Interviewer: A tyrosine sits just before the active-site cysteine motif of our target, mitochondrial glutaredoxin-2, and an 87-residue minibinder is modelled against it.

The target sequence is: MASPKAVEVKNLISSDKVVIFSKTYCPYCKLAKEIFDKLKENYTAIELDLRDDGEEIQGILGEITGAKTVPRVFVKGNCLGGGSDVKTLYEKGELKTLVDA

The starting binder is: SRRRRVRRRLIERLEELADEDFEDFREAFRDLMERQGRDVDVDRMSRREIVAMLADIGLEDVEDFSDEYVELFAENWRERVERVRRR

The predicted pose of the binder on its target:
């Protein structure tokens, strides 16, 4: 029942331990990347503004997560939210636990 | 509306950056358009058009508009302009 693009997006979500749907000019996307850099965690960034299907992917992320804004951050396939959500988890010391669990 | 107010603030901050060094500002904008694959003739755009388009791009995907976002965007753009200048 899921569209082929929805299947592709779910595969992208599962493609790495940390996946960040991003746009190259977005400061909150840069913030999210910097936080994972501080944890010394690798991540895959999907730069939606460099893809022809970026808007379609954003729409599907909106359906899956309830928000289509960037960044959309996934750890082990679970959406953590946007840049401010990742920052809050990091500041509370909870982000590393989620990555390692 | 809040979107209109934040857009105005973003334009004001971007205009300040353009006033400092428009040649490098425009080159950073051209680089962004090229990376996005947009078919835009940057040489035929006025300063006002460039700033307006950049502001609209910056707000396209943000639901929660804030003064903090405006300053983060402007700071990030300044860094892009400086990278162009160092070339």
């Amino acid at each position: 029942m899921a569209s082929p693009k929805a299947v592709e997006v779910k595969n992208l979500i599962s493609s790495d331990k940390v996946v960040i749907f991003s746009k190259t000019y977005c400061p909150y996307c840069k913030l999210a990347k910097e936080i994972f850099d501080k944890l010394k965690e690798n991540y895959t960034a999907i730069e939606l503004d460099l893809r022809d299907d970026g808007e379609e992917i954003q729409g599907i992320l909106g359906e899956i997560t309830g928000a289509k804004t960037v960044p959309r951050v996934f750890v082990k396939g679970n959406c953590l939210g946007g840049g401010s959500d990742v920052k809050t988890l990091y500041e509370k010391g909870e982000l590393k636990t989620l990555v390692d669990a | 509306s809040r979107r209109r107010r934040v857009r105005r603030r973003l334009i004001e901050r971007l205009e300040e950056l353009a006033d400092e060094d428009f040649e490098d500002f425009r080159e950073a904008f051209r680089d962004l358009m090229e990376r996005q694959g947009r078919d835009v003739d940057v040489d035929r755009m006025s300063r006002r058009e460039i700033v307006a388009m950049l502001a609209d791009i910056g707000l396209e995907d943000v639901e929660d508009f804030s003064d903090e976002y405006v300053e983060l965007f402007a700071e990030n753009w300044r860094e892009r302009v400086e990278r162009v200048r160092r070339r």

How do they meet?

Designer: Structures and binding outcomes here are all computed predictions, not measurements. That tyrosine is target Tyr25, and binder Ile57 in helix 3 rests against it. The binder's helix 4 covers target Pro27 and Tyr28, while the loop before it reaches target Lys23, Gln58 and Thr69.

Interviewer: What happens with M53F and N76F in the binder?

Designer: Met53 in helix 3 has no stable target contact, and Asn76 in helix 4 hydrogen-bonds to the backbone of target Tyr25. The mutant is predicted to bind about as tightly as the start, which stays the running best. Phe53 makes no lasting contact either, while Phe76 lies against target Tyr25 and Lys30, perhaps trading a hydrogen bond for packing of similar worth.

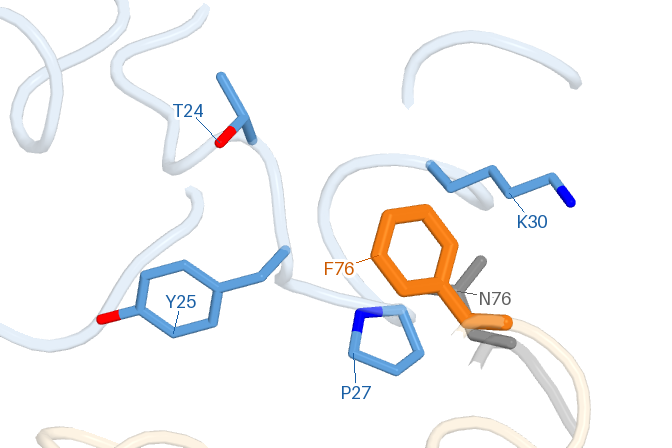
N76F is shown with target Thr24, Tyr25, Pro27 and Lys30, with the old side chain gray, the new one orange and target residues blue. These views use one predicted model apiece and draw its polar contacts as dashes; the description keeps to bonds found in a majority of the models.

Interviewer: And A52Y?

Designer: Ala52 in helix 3 has no consistent partner on the target. Predicted binding is essentially unchanged, so alanine stays. The tyrosine finds no partner either, which may be why.

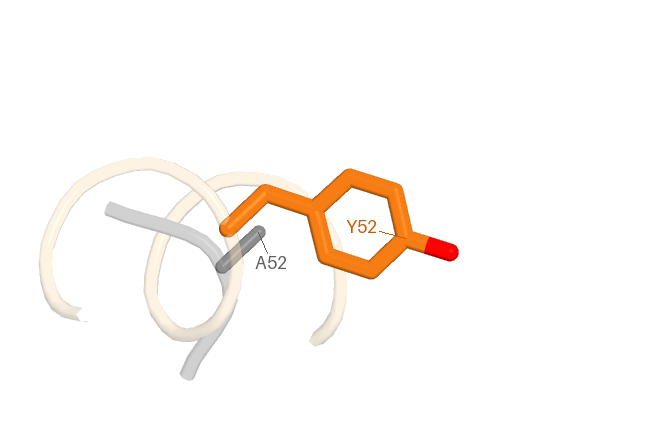
A52Y is shown, with no target residue near enough to draw.

Interviewer: What about L32M with F65D?

Designer: Leu32 in helix 2 only grazes target Thr24 and Tyr25, and Phe65 in the loop has no regular contact. This mutant is predicted to bind more tightly and becomes the running best. Met32 settles against target Tyr25, Asp65 stays unengaged, and binder Asp61 gains a salt bridge to target Lys68. Flexible methionine may fit the ring well, but neither substitution can be credited alone.

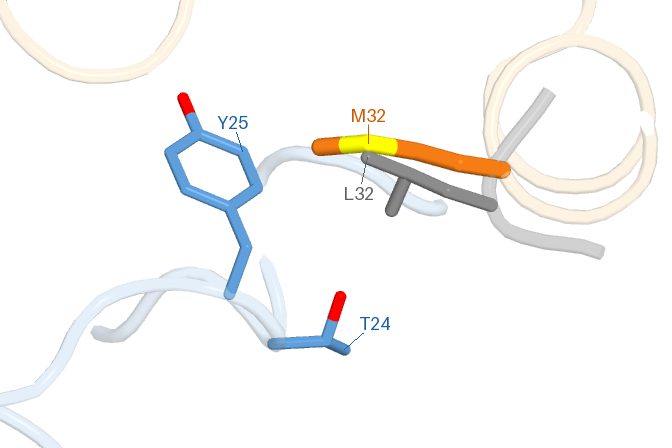
L32M is shown beside target Thr24 and Tyr25.

Interviewer: How does I57M fare?

Designer: Ile57 leans on target Tyr25. With methionine there, the design is predicted to bind more tightly, so the substitution is carried forward. Met57 meets the same ring, and an unbranched chain with a polarizable sulfur plausibly follows its face better.

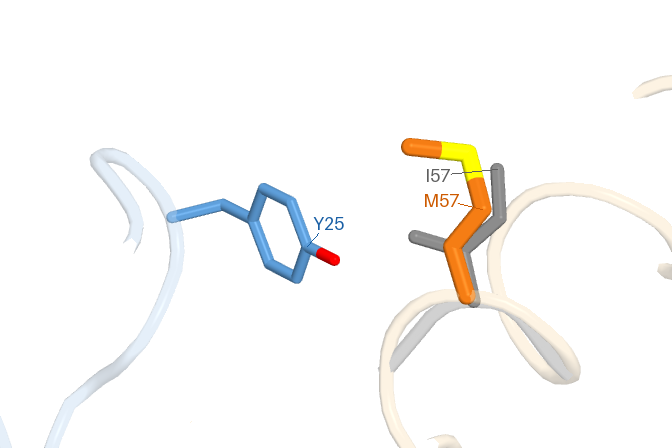
I57M is shown with target Tyr25.

Interviewer: What do D61L and F73L do together?

Designer: Asp61 in the loop forms salt bridges with target Lys23 and Lys68, and hydrogen-bonds to target Gln58 and, backbone to backbone, Val70. Phe73 in helix 4 covers target Pro27. The pair is predicted to bind far more weakly and is dropped. Leu73 still touches that proline, but Leu61 exchanges its polar network for packing against target Tyr25. Losing that network is a likely cost, though the smaller residue at 73 may contribute.

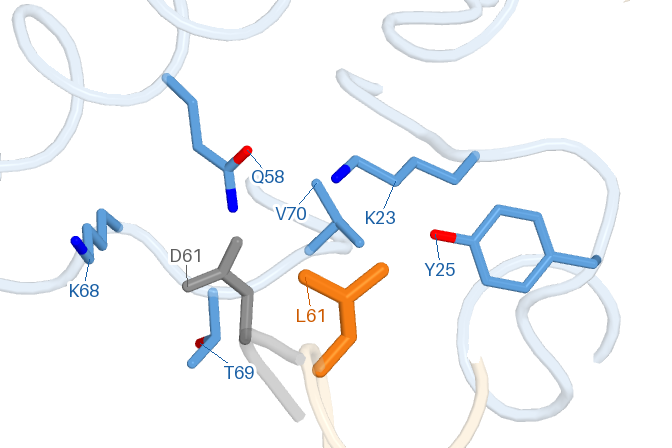
D61L is shown among target Lys23, Tyr25, Gln58, Lys68, Thr69 and Val70.

Interviewer: And A52Y on the current running best?

Designer: Ala52 still lacks a stable contact. This time the mutant is predicted to bind more tightly, and it is kept. Tyr52 does not engage the target, but binder Glu60 gains a salt bridge to target Lys23 and a hydrogen bond to target Tyr25. Binder Asp61 now packs against that lysine and loses its backbone bond to target Val70. The effect may be indirect, since contacts at 52 do not explain it.

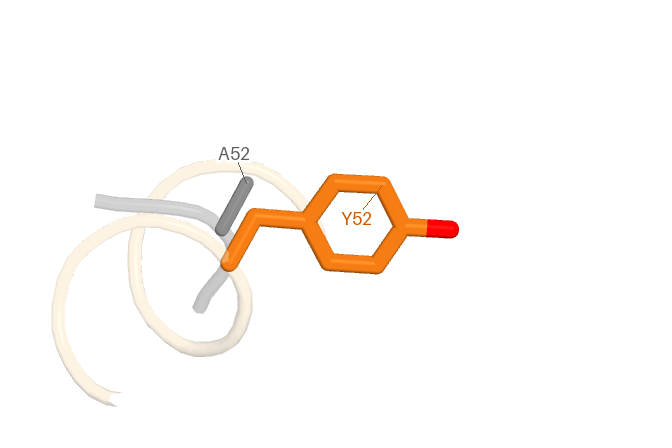
A52Y is shown in this background, with no target residue close enough to appear.

Interviewer: What comes of R35E and S66E?

Designer: Arg35 in helix 2 brushes target Leu50, while Ser66 in helix 4 has no persistent contact. The result is predicted to bind more tightly and takes over as the running best. Glu35 rests against that leucine, Glu66 has no partner, and binder Arg80 loses its hydrogen bond to the backbone of target Thr24. Added negative charge may suit this lysine-rich site, but the substitutions' shares cannot be separated.

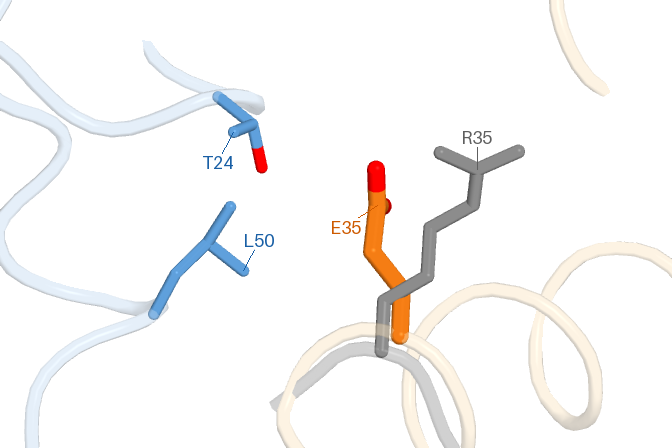
R35E is shown near target Thr24 and Leu50.

Interviewer: How about E35Q with Y69K?

Designer: Glu35 contacts target Leu50, and binder Tyr69 in helix 4 lies across target Pro27 and Tyr28. This mutant is predicted to bind far more weakly, so neither substitution stays. It has no reliable placement on the target, leaving its contacts unknown. A charged lysine probably suits those rings poorly, although the change at 35 could matter too.

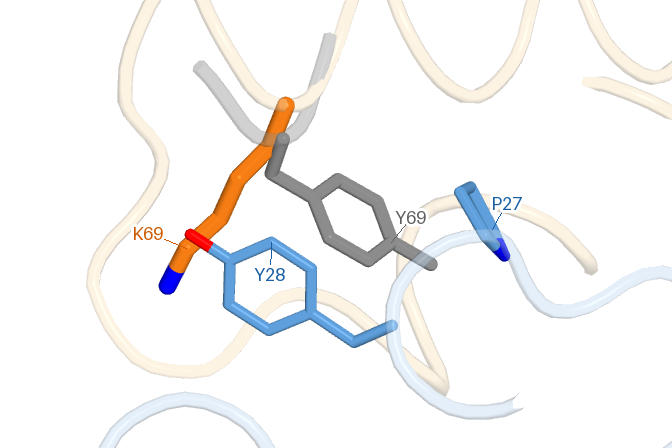
Y69K is shown with target Pro27 and Tyr28.

Interviewer: What does D61N do?

Designer: Asp61 now pairs with target Lys23, hydrogen-bonds to target Gln58 and the Val70 backbone, and nestles against target Thr69 and Val70. The amide version is predicted to bind far more weakly and is set aside. Asn61 retains only the Val70 contacts. Because the size hardly changes, the negative charge appears to be what matters.

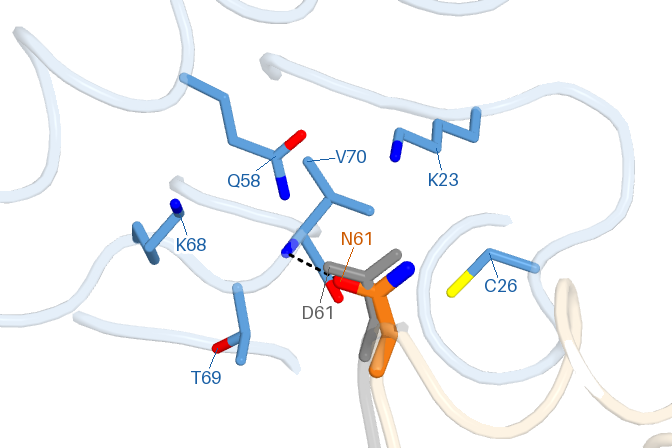
D61N is shown among target Lys23, Cys26, Gln58, Lys68, Thr69 and Val70.

Interviewer: And E60W?

Designer: Glu60 in helix 3 has a salt bridge to target Lys23 and a hydrogen bond to target Tyr25. With tryptophan, the design is predicted to bind more weakly, so glutamate remains. Trp60 merely skims target Lys23 and Thr69, apparently too little to replace the polar contacts.

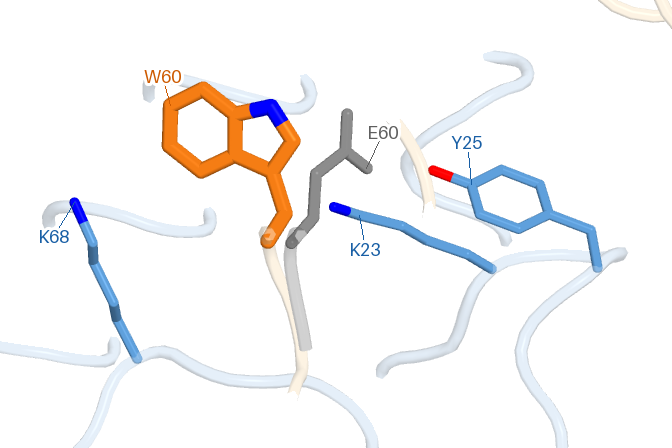
E60W is shown with target Lys23, Tyr25 and Lys68.

Interviewer: What about D61E plus E63P?

Designer: Asp61 holds target Lys23, Gln58, Thr69 and Val70. In the same loop, Glu63 sits against target Tyr28 and Gly83, hydrogen-bonding to target Ser84 and to the backbones of Gly83 and Ser84. The mutant is predicted to bind far more weakly and is discarded. Glu61 keeps target Lys23 and Val70 but loses Gln58 and Thr69, while Pro63 keeps only target Tyr28. The longer acid may fit poorly, and proline removes hydrogen bonds and restricts the loop, so either could be responsible.

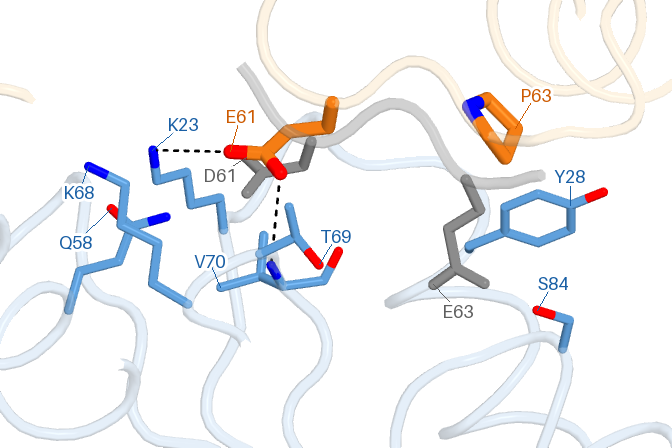
D61E and E63P are shown with target Lys23, Tyr28, Gln58, Lys68, Thr69, Val70 and Ser84.

Interviewer: How do M57F and E60Y fare?

Designer: Met57 lies on target Tyr25, and Glu60 bonds to both that tyrosine and target Lys23. This combination is predicted to bind more weakly, and the running best stands. Phe57 still meets target Tyr25, while Tyr60 rests against target Gln58. As with E60W, losing the acid is a plausible cause, though Phe57 may share the cost.

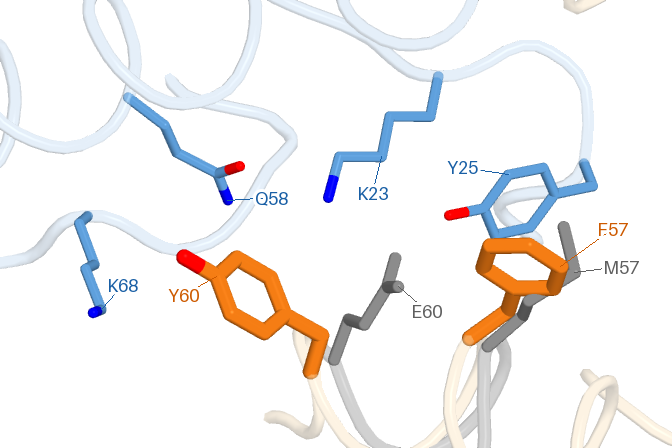
E60Y and M57F are shown near target Lys23, Tyr25, Gln58 and Lys68.

Interviewer: What happens with Y69L and F73L?

Designer: Binder Tyr69 covers target Pro27 and Tyr28, and Phe73 shares the proline. The double leucine mutant is predicted to bind far more weakly and is not kept. No trustworthy bound arrangement emerges. Aromatic faces stack well on proline, so hydrophobicity alone may be insufficient here, but neither position is changed in isolation.

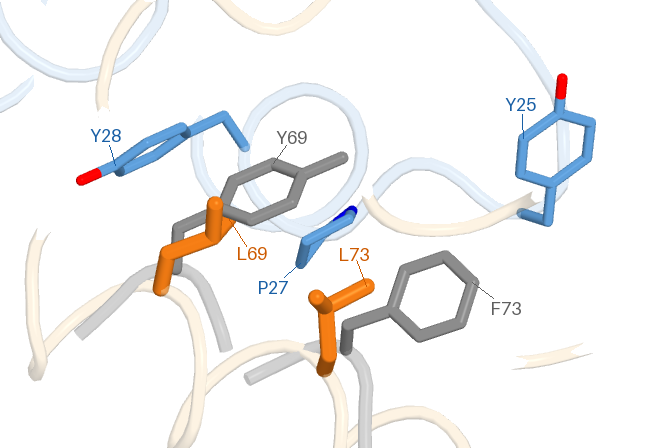
Y69L and F73L are shown with target Tyr25, Pro27 and Tyr28.

Interviewer: And R80F?

Designer: Arg80 in helix 4 now makes only glancing contact with target Thr24 and Tyr25. Predicted binding holds level, and arginine stays. Phe80 does pack against target Tyr25, which suggests that more packing from this side adds little.

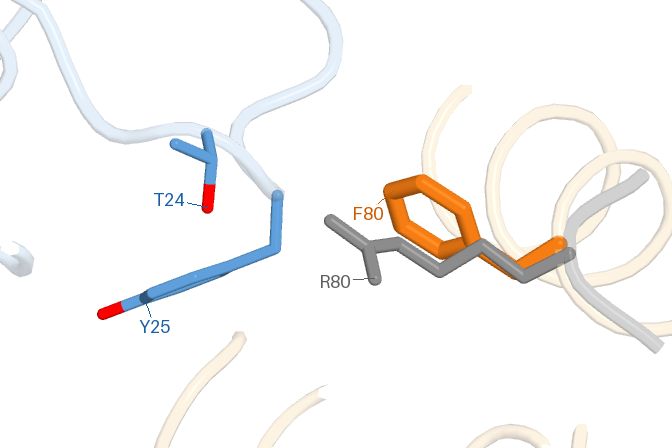
R80F is shown beside target Thr24 and Tyr25.

Interviewer: What does E63I do?

Designer: Glu63 touches target Tyr28 and hydrogen-bonds at target Gly83 and Ser84. Isoleucine gives a design that is predicted to bind more weakly, so it is dropped. Ile63 retains only the tyrosine contact. Those bonding partners begin a target helix, where exposed backbone amides likely welcome a carboxylate, something neither isoleucine nor proline offers.

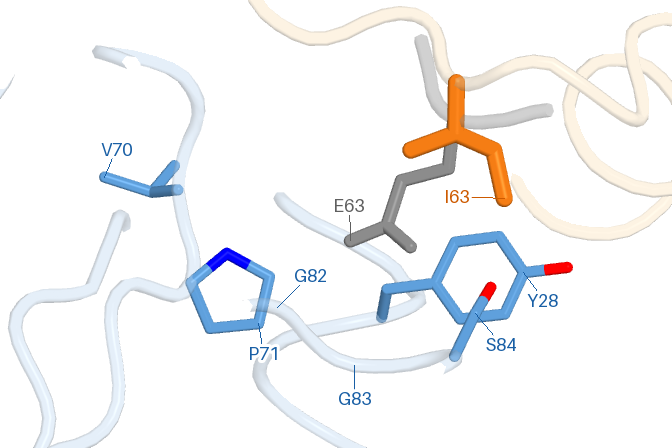
E63I is shown among target Tyr28, Val70, Pro71, Gly82, Gly83 and Ser84.

Interviewer: How about M32L with E79L?

Designer: Met32 rests on target Tyr25, and Glu79 in helix 4 forms a salt bridge with target Lys30. The mutant is predicted to bind about as tightly, leaving the running best in place. Leu32 also packs against the tyrosine, Leu79 scarcely reaches the lysine, and binder Arg80 regains its bond to the target Thr24 backbone. Unless the effects cancel, neither the methionine nor that salt bridge seems essential.

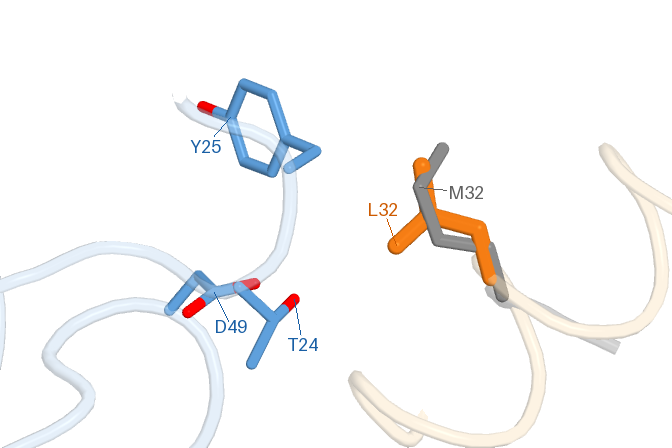
M32L is shown with target Thr24, Tyr25 and Asp49.

Interviewer: Which design is best overall?

Designer: The one carrying L32M, R35E, A52Y, I57M, F65D and S66E. It is predicted to bind far more tightly than the start, with a confidently modelled interface.

Its sequence is: SRRRRVRRRLIERLEELADEDFEDFREAFRDMMEEQGRDVDVDRMSRREIVYMLADMGLEDVEDDEDEYVELFAENWRERVERVRRR

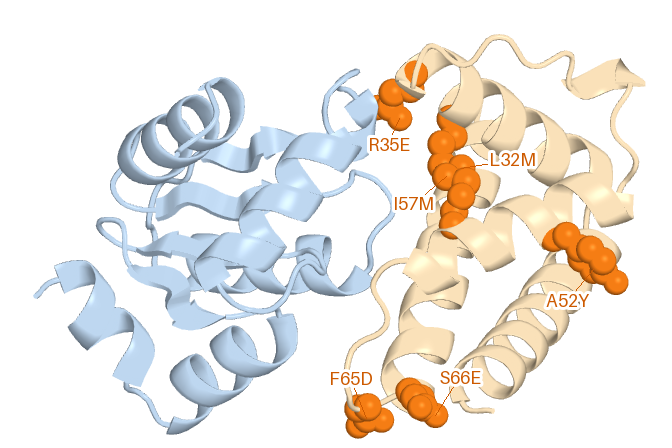
The final complex is shown with the target pale blue, the binder pale orange and side chains that differ from the start as orange spheres.

Interviewer: So what does this target want from a binder?

Designer: The predictions favor a cluster of acids. The clearest is binder Asp61, facing target Lys23, Gln58 and Val70, supported by binder Glu60 at target Lys23 and Tyr25 and binder Glu63 at target Gly83 and Ser84. They also favor methionine at binder position 57 against target Tyr25 and, judging from paired substitutions only, aromatic rings at binder positions 69 and 73 over target Pro27.

Binder positions 32, 76, 79 and 80 look more tolerant, and a residue outside the interface, such as binder Tyr52, can help in one background and do nothing in another. The predictions argue against removing any of the clustered acids, even by swapping Asp61 for its amide, and against replacing the rings over the target's proline with aliphatic or charged side chains.